Nanobody variants against ribonuclease VapC

The target was ribonuclease VapC from Bacteroidota.

Target sequence: MSDERVLVDTNVLIHQINGDAAIEKLLQGKKVHISFITEVELLSFPGYTVEERAAVKAWLKEFVISDVNAGIKTIAIDLRSRYHLKLADAFVAATAAHWHIPLITQDKHFRKLKGEVELREV

Starting nanobody (both chains numbered sequentially): QVQLQESGGGLVQAGGSLRLSCAASGRTDSGGTMGWFRQAPGKEREFVAAIVRIGGITNYADSVKGRFTISRDNAKNTVYLQMNSLKPEDTAVYYCAARRIFTEGRDYEYWGQGTQVTVSS

Co-folded model of the target and the binder:
Amino acid sequence: MSDERVLVDTNVLIHQINGDAAIEKLLQGKKVHISFITEVELLSFPGYTVEERAAVKAWLKEFVISDVNAGIKTIAIDLRSRYHLKLADAFVAATAAHWHIPLITQDKHFRKLKGEVELREV
Amino acid sequence: QVQLQESGGGLVQAGGSLRLSCAASGRTDSGGTMGWFRQAPGKEREFVAAIVRIGGITNYADSVKGRFTISRDNAKNTVYLQMNSLKPEDTAVYYCAARRIFTEGRDYEYWGQGTQVTVSS
């Protein structure tokens, strides 16, 4: 069994929650990390039914959620400054970089960070 | 787009049981919530039950609570409705429906063709 750690962005989890079989297979058996940014984005969506919101809230307990710390902030400042990232993207990438965890993403805008973060495009 | 196909309908005597199935195809991403609705002749379509893909959290209309059970087999991309203690008032066309989570609106976007359930007294 692989104990490989991976960090995913919000869109990857949106596909997983909606039953994307390729994403489900990709993440099976891995220790999945997310940034606090992803937690906020998923829990702040206003369009859930009551049941969906409860399900998402319980589901998030299965992930390792990284809050911001000084190291993550320093990396996010650097990446945002050098690559002109949106704030949320800077924190997602900085979290992956800080913990040395591959970032799984569908967002081609992260490609410019290949020297900074290990990317796995899906 | 997602295609939903119901099966398992038929004629059953009051007090009996039926199990409906709904298979989703056409895309791997079939929706985060699936459910069942029903429509009797001359009546409005009404909600019966729904299940959220993650965690399996369910919701039931009051008229079926305790008698019907919704379940999901994510590997087969299929939802089931186990209907026990059937009554003549359960007679209707039953429709499977699905919605994606994280889309605008709360309406179900995908609908099956329906399967007839007839409960005789």
């Amino acid at each position: 069994m692989s104990d490989e750690r991976v960090l995913v962005d919000t869109n990857v989890l949106i596909h997983q929650i909606n039953g994307d079989a390729a994403i489900e297979k990709l993440l099976q058996g891995k220790k999945v990390h997310i940034s606090f940014i992803t937690e906020v984005e998923l829990l702040s969506f206003p369009g859930y039914t009551v049941e969906e919101r409860a399900a998402v809230k319980a589901w998030l307990k299965e992930f390792v959620i990284s809050d911001v710390n000084a190291g993550i902030k320093t990396i996010a400042i650097d990446l945002r400054s050098r690559y002109h990232l949106k704030l949320a993207d800077a924190f997602v990438a900085a979290t992956a970089a800080h913990w040395h965890i591959p970032l799984i993403t569908q967002d081609k805008h992260f490609r410019k960070l290949k020297g900074e973060v290990e990317l796995r495009e899906v | 787009q997602v295609q939903l196909q119901e099966s398992g309908g038929g004629l059953v005597q009051a007090g009996g049981s039926l199990r409906l199935s709904c298979a989703a195809s056409g895309r791997t991403d079939s929706g985060g919530t699936m459910g069942w609705f029903r429509q009797a002749p001359g009546k409005e379509r009404e909600f019966v039950a729904a299940i959220v893909r993650i965690g399996g959290i369910t919701n039931y209309a009051d008229s079926v609570k305790g008698r019907f059970t919704i379940s999901r087999d994510n590997a087969k991309n299929t939802v089931y409705l186990q209907m026990n203690s059937l009554k003549p008032e359960d007679t209707a066309v039953y429709y499977c429906a699905a919605r994606r989570i994280f889309t605008e609106g709360r309406d179900y976007e995908y609908w099956g063709q329906g399967t007839q359930v007839t409960v005789s007294s």

All structures and effects reported here are unverified predictions from a structural model.

Step 1. Scoring of T28->Y and S30->G predicted binding level with the starting design, which remained the template. In CDR1, Y28 rested against target H15, whereas threonine had only grazed target G19, D20 and A21. The backbone hydrogen bond from position 30 to target N18 disappeared, as did binder D29's contact with N18, so gains and losses may have cancelled.

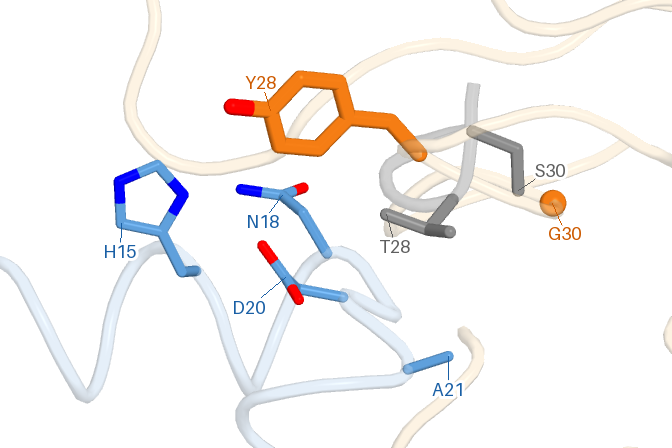
T28->Y and S30->G near target H15, N18, D20 and A21, with old side chains gray, new ones orange and target residues blue. Each close-up shows one of several predicted models, with close polar atoms joined by dashes; only those that persist from model to model count as bonds in the text.

Step 2. The D29->N, R100->Q and R106->Y variant was scored as strongly detrimental to predicted binding. N29 removed a negative charge near target D20, Q100 made no steady contact, and Y106 traded a hydrogen bond to the target P46 backbone for contact with G47. Binder S30, G31 and G32 all lost their backbone hydrogen bonds to target N18, a plausible cause that could not be assigned to one replacement.

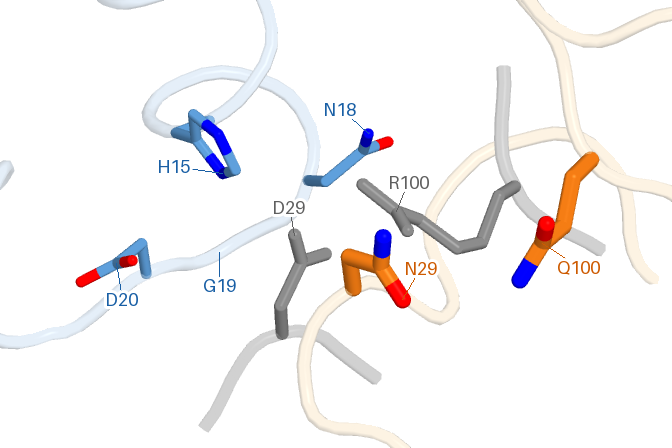
D29->N and R100->Q near target H15, N18, G19 and D20.

Step 3. Predicted affinity following G32->N and N59->S turned out far lower. Binder G32 had hydrogen-bonded to target N18 through its backbone; asparagine lost that bond and leaned on target I17, while binder V52 lost contact with target A55. In CDR2, S59 still touched target E51. A side chain at 32 may have crowded a close backbone approach.

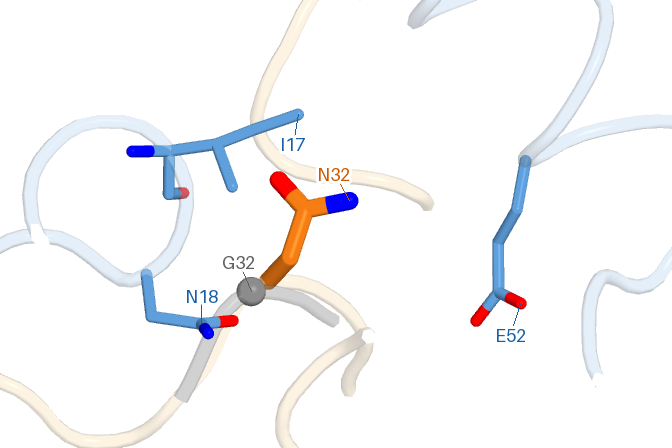
G32->N with target I17, N18 and E52.

Step 4. R100->L with F102->G was a predicted gain for binding, and the variant became the template. In CDR3, leucine lay against target N18, which arginine had only brushed. Glycine gave up nearly all of the phenylalanine's packing with target I14, L42, F45 and Y48, a loss that did not explain the gain. Better packing at 100 or a freer loop may have contributed, but the replacements were not separated.

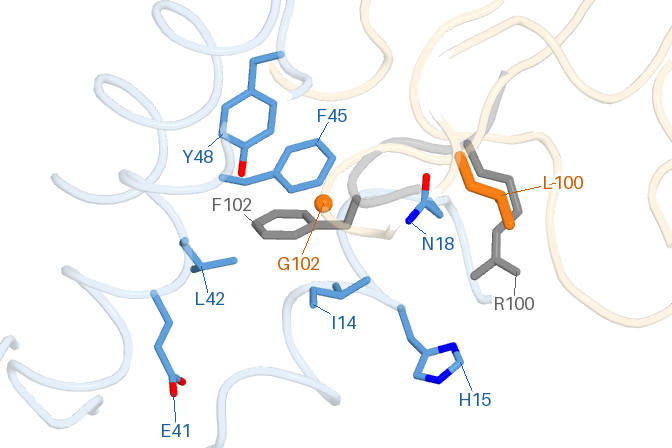
R100->L and F102->G with target I14, N18, L42, F45 and Y48.

Step 5. As a result of I54->V and G102->I, predicted affinity was lost, and the template was retained. In CDR2, valine touched the same hydrophobic patch as isoleucine, formed by target I17, A55, V56 and W59, though the smaller side chain perhaps filled it less well. I102 restored packing with target I14, F45 and Y48, without net benefit.

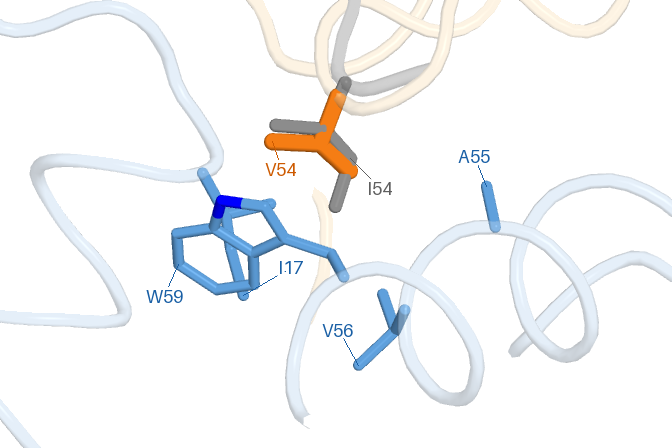
I54->V with target I17, A55, V56 and W59.

Step 6. Scoring of L100->T and I101->N placed predicted binding far below the template, and the model could not dock the variant with confidence. Binder L100 had contacted target N18, while I101 had nestled among target I17, Y48 and E52 and hydrogen-bonded to N18 through its backbone. Making both positions polar probably removed a hydrophobic anchor in CDR3.

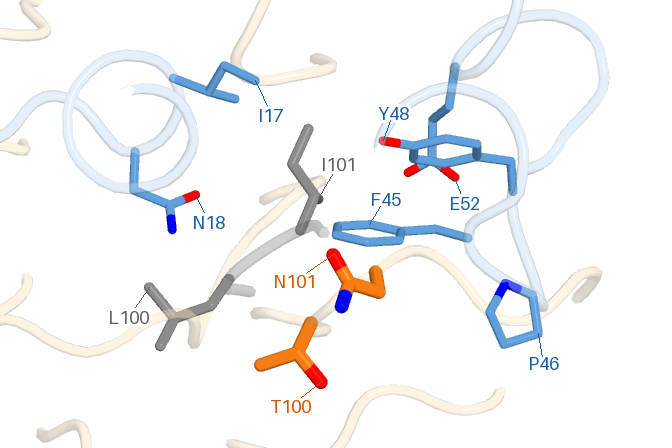
L100->T and I101->N with target I17, N18, Y48 and E52.

Step 7. The I54->F, I101->L and G102->P variant received a strongly detrimental prediction. F54 kept target I17 and W59 but lost the helical residues A55 and V56, and nearby binder V52 and I57 lost target E51 and A54, respectively. L101 preserved the isoleucine's contacts, P102 met target I14, F45 and Y48, and binder T103 gained a backbone hydrogen bond to target G47. The added CDR3 contacts apparently did not offset the loosened CDR2.

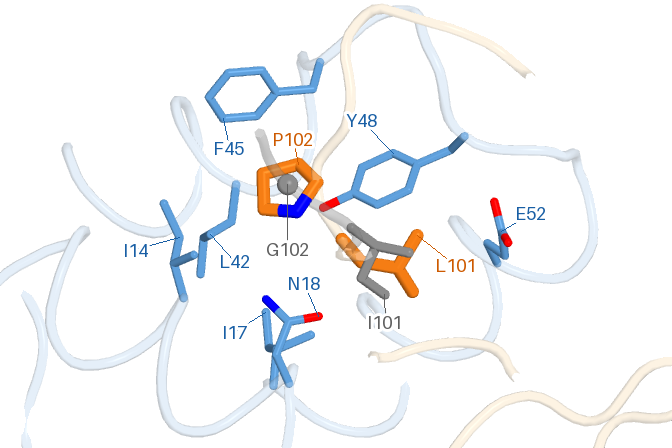
I101->L and G102->P with target I14, I17, N18, F45, Y48 and E52.

Step 8. Modelled affinity following D29->G, T58->A and D107->E turned out higher, and this variant became the template. Glycine removed the carboxylate near target D20 and only skimmed N18 and G19. Binder position 58 remained marginal to target E51, position 107 still had no steady contact, and R106 gained contact with target G47. Relief of charge repulsion was a plausible but unisolated cause; that charge had also been removed in step 2, where the CDR1 hydrogen bonds were lost.

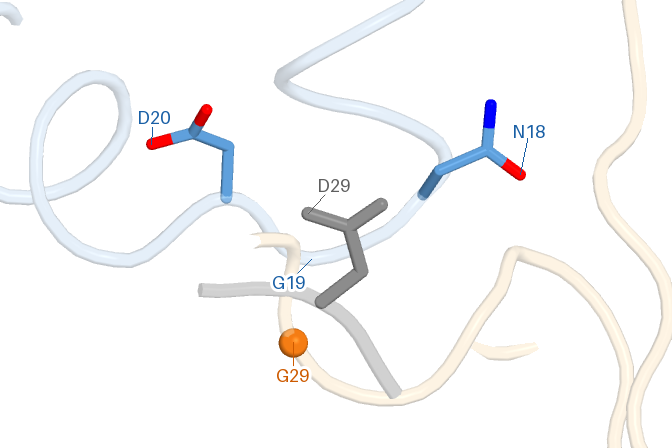
D29->G with target N18, G19 and D20.

Step 9. The combination of S30->K, G32->L and A58->P was a large predicted loss for binding. K30 hydrogen-bonded to the backbones of target N18 and G19, where serine had made little contact, and P58 lost a faint contact with target E51. L32 gave up the glycine's bond to N18 and pressed against target I17, Y48 and E52, the surface used by binder I101. I101 shifted off E52 toward target N18 and F45, suggesting competition for space.

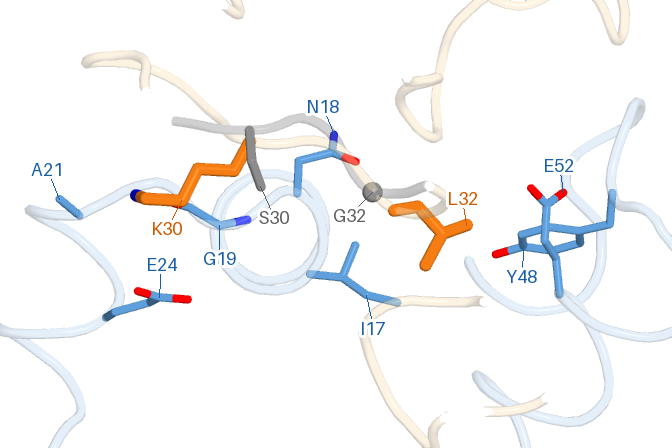
S30->K and G32->L with target I17, N18, G19, Y48 and E52.

Step 10. As a result of G29->D, V52->T and G102->V, computed affinity fell. D29 hydrogen-bonded to target H15 and touched N18, but returned a negative charge to the vicinity of D20. The more polar T52 kept target E51 and E52 but lost the nonpolar A55, while V102 made only slight contacts. Binder I54 and R106 also lost target V56 and G47, respectively. Both repulsion and poorer packing could have contributed.

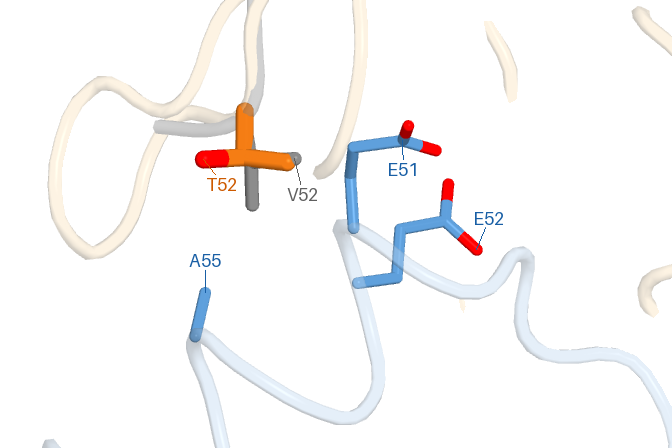
V52->T with target E51, E52 and A55.

Step 11. Scoring of L100->V and R106->Y placed predicted binding about level with the template, which was kept. Valine preserved the contact with target N18. Tyrosine lay along target P46 and G47, perhaps compensating through packing for the arginine's lost hydrogen bond to the P46 backbone. This tolerance suggested that R106->Y alone had not caused the drop in step 2.

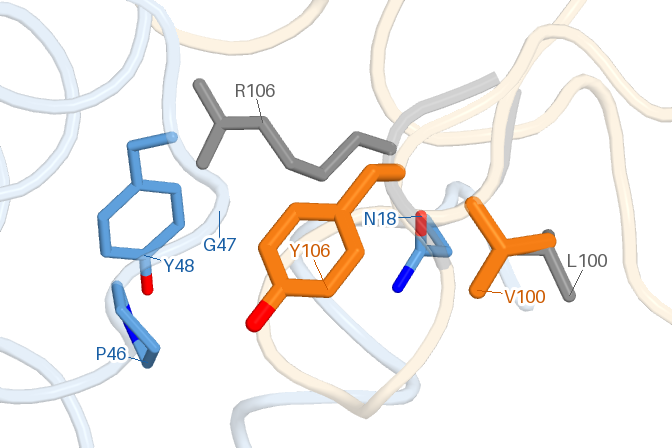
L100->V and R106->Y with target N18, P46, G47 and Y48.

Step 12. The N59->T, L100->V and R106->N variant was scored as inconsequential for predicted binding and was not adopted. T59 retained only a light touch on target E51, and V100 again met target N18. N106 contacted target F45 and G47 and hydrogen-bonded to the backbone of G47 instead of P46. This target loop thus appeared not to require a positive partner.

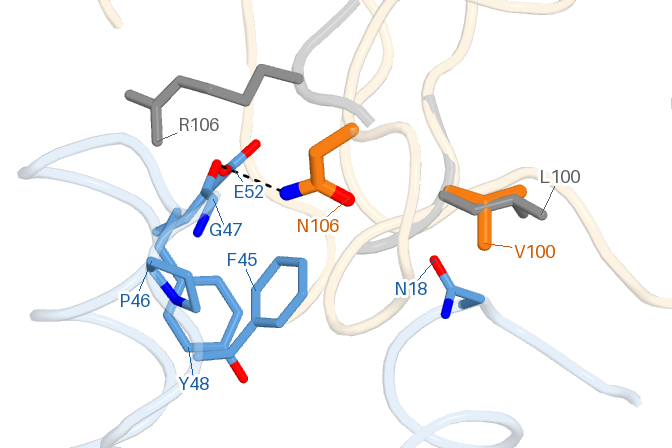
L100->V and R106->N with target N18, F45, P46 and G47.

Step 13. Predicted affinity following G32->N and R106->K turned out much lower. N32 again leaned on target I17, this time keeping its backbone bond to N18, while binder V52, I54 and I57 lost target A55, V56 and A54, respectively. K106 touched target G47 but lost the bond to P46. Since that loss had been tolerated in steps 11 and 12, the side chain at 32 was the likelier cause, possibly by easing CDR2 away from the target helix.

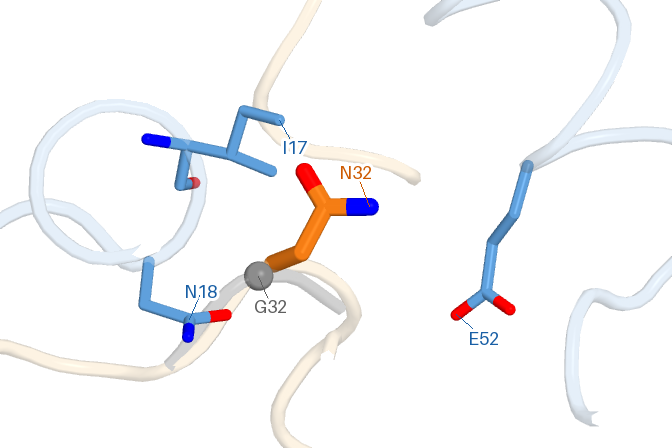
G32->N with target I17, N18 and E52.

Step 14. T33->R with I57->S was a large loss for modelled binding. In CDR1, arginine turned the threonine's hydrogen bond with target E52 into a salt bridge. However, serine abandoned most of the isoleucine's packing with target E51, A54 and A55, and binder V52 came away from target E51, E52 and A55. The ion pair apparently could not make up for the lost nonpolar contact.

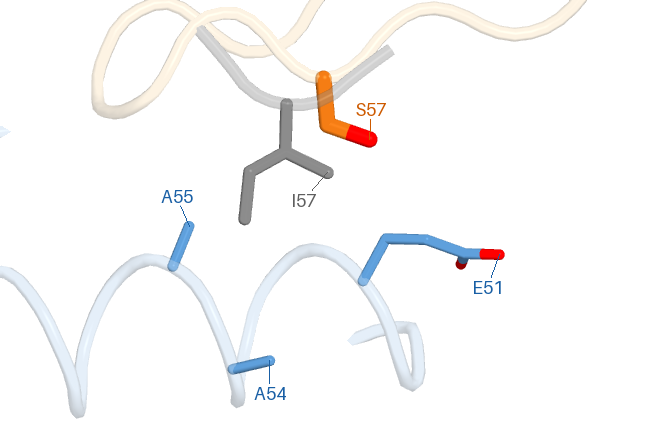
I57->S with target E51, A54 and A55.

Step 15. As a result of G29->P and G32->W, predicted affinity declined and the pose shifted. P29 sat more firmly on target N18 and G19, and binder R27 gained contacts that included a salt bridge to target E24. W32 made no steady contact, and the hydrogen bonds from binder positions 31 and 32 to target N18, and from T33 to target E52, were lost. The indole probably did not fit the original pose.

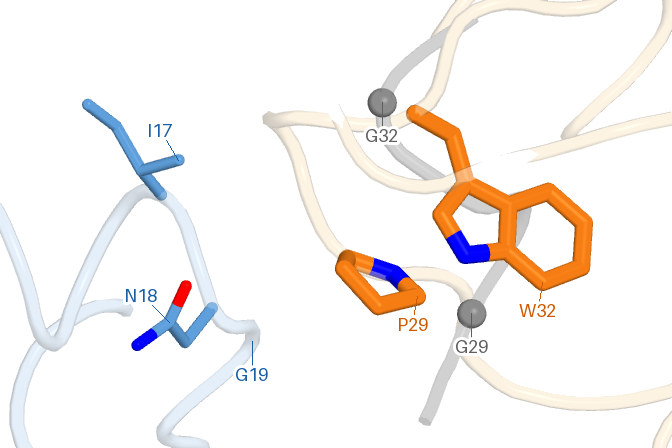
G29->P and G32->W with target I17, N18 and G19, with the old binder laid onto the new pose.

Step 16. Scoring of T33->S, V52->I and L100->N placed predicted binding below the template. Serine lost the threonine's hydrogen bond to target E52. I52 and N100 kept their predecessors' contacts, but binder I57 lost target E51 and A54, perhaps displaced by the larger residue at 52. Retention of a pose with N100 hinted that I101->N had been the more disruptive replacement in step 6.

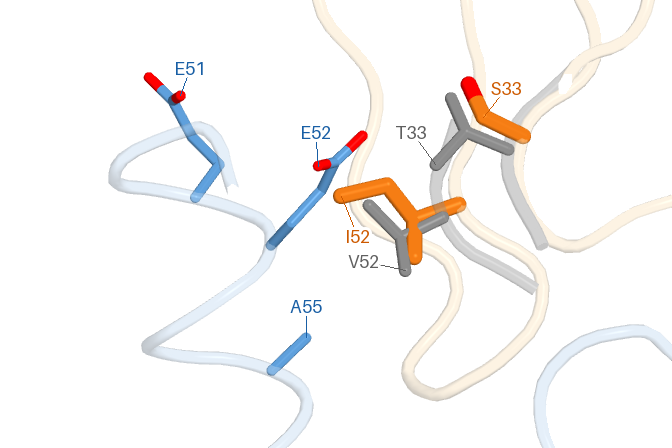
T33->S and V52->I with target E51, E52 and A55.

Step 17. The I54->F and G102->S variant was scored as strongly detrimental to predicted binding. F54 this time reached target I17, A55, V56 and W59, as isoleucine had. S102 only brushed target F45, which binder T103 now contacted. The contacts did not explain so large a drop, although the similar result in step 7 suggested that an aromatic ring fitted poorly at 54.

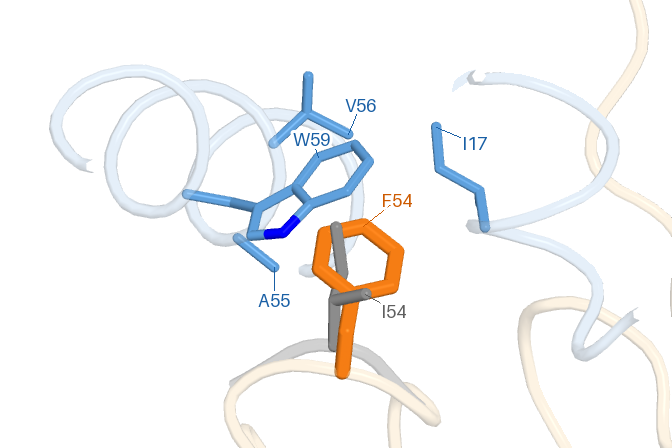
I54->F with target I17, A55, V56 and W59.

The best design was the template from step 8, carrying D29->G, T58->A, R100->L, F102->G and D107->E. It was predicted to bind far better than the starting nanobody, with a confidently modelled interface.

Final sequence: QVQLQESGGGLVQAGGSLRLSCAASGRTGSGGTMGWFRQAPGKEREFVAAIVRIGGIANYADSVKGRFTISRDNAKNTVYLQMNSLKPEDTAVYYCAARLIGTEGREYEYWGQGTQVTVSS

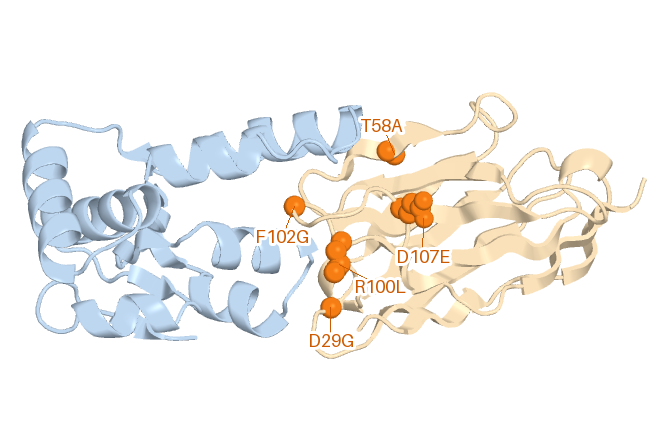
The final complex, with the target pale blue, the binder pale orange and side chains that differ from the start as orange spheres.

Overall, the predictions favored a binder that held target N18 through the backbones of G31, G32 and I101, with aliphatic packing around it. Binder I101 covered target I17 and E52, and leucine or valine suited position 100. In CDR2, V52, I54 and I57 covered the target helix from E51 to W59, with isoleucine apparently the best size tested at 54. Acidic target residues were met by binder T33 and R99 at E52, and by R53 at E24. Position 106 accepted arginine, tyrosine or asparagine against the target loop at G47.

Although these replacements were tested only in combination, the predictions argued against any side chain at binder position 32, a negative charge at 29 near target D20, an aromatic ring at 54, and polar residues at 52, 57 or 101. Glycine was favored at 102, where restoring contact with target I14, F45 and Y48 never accompanied a predicted improvement.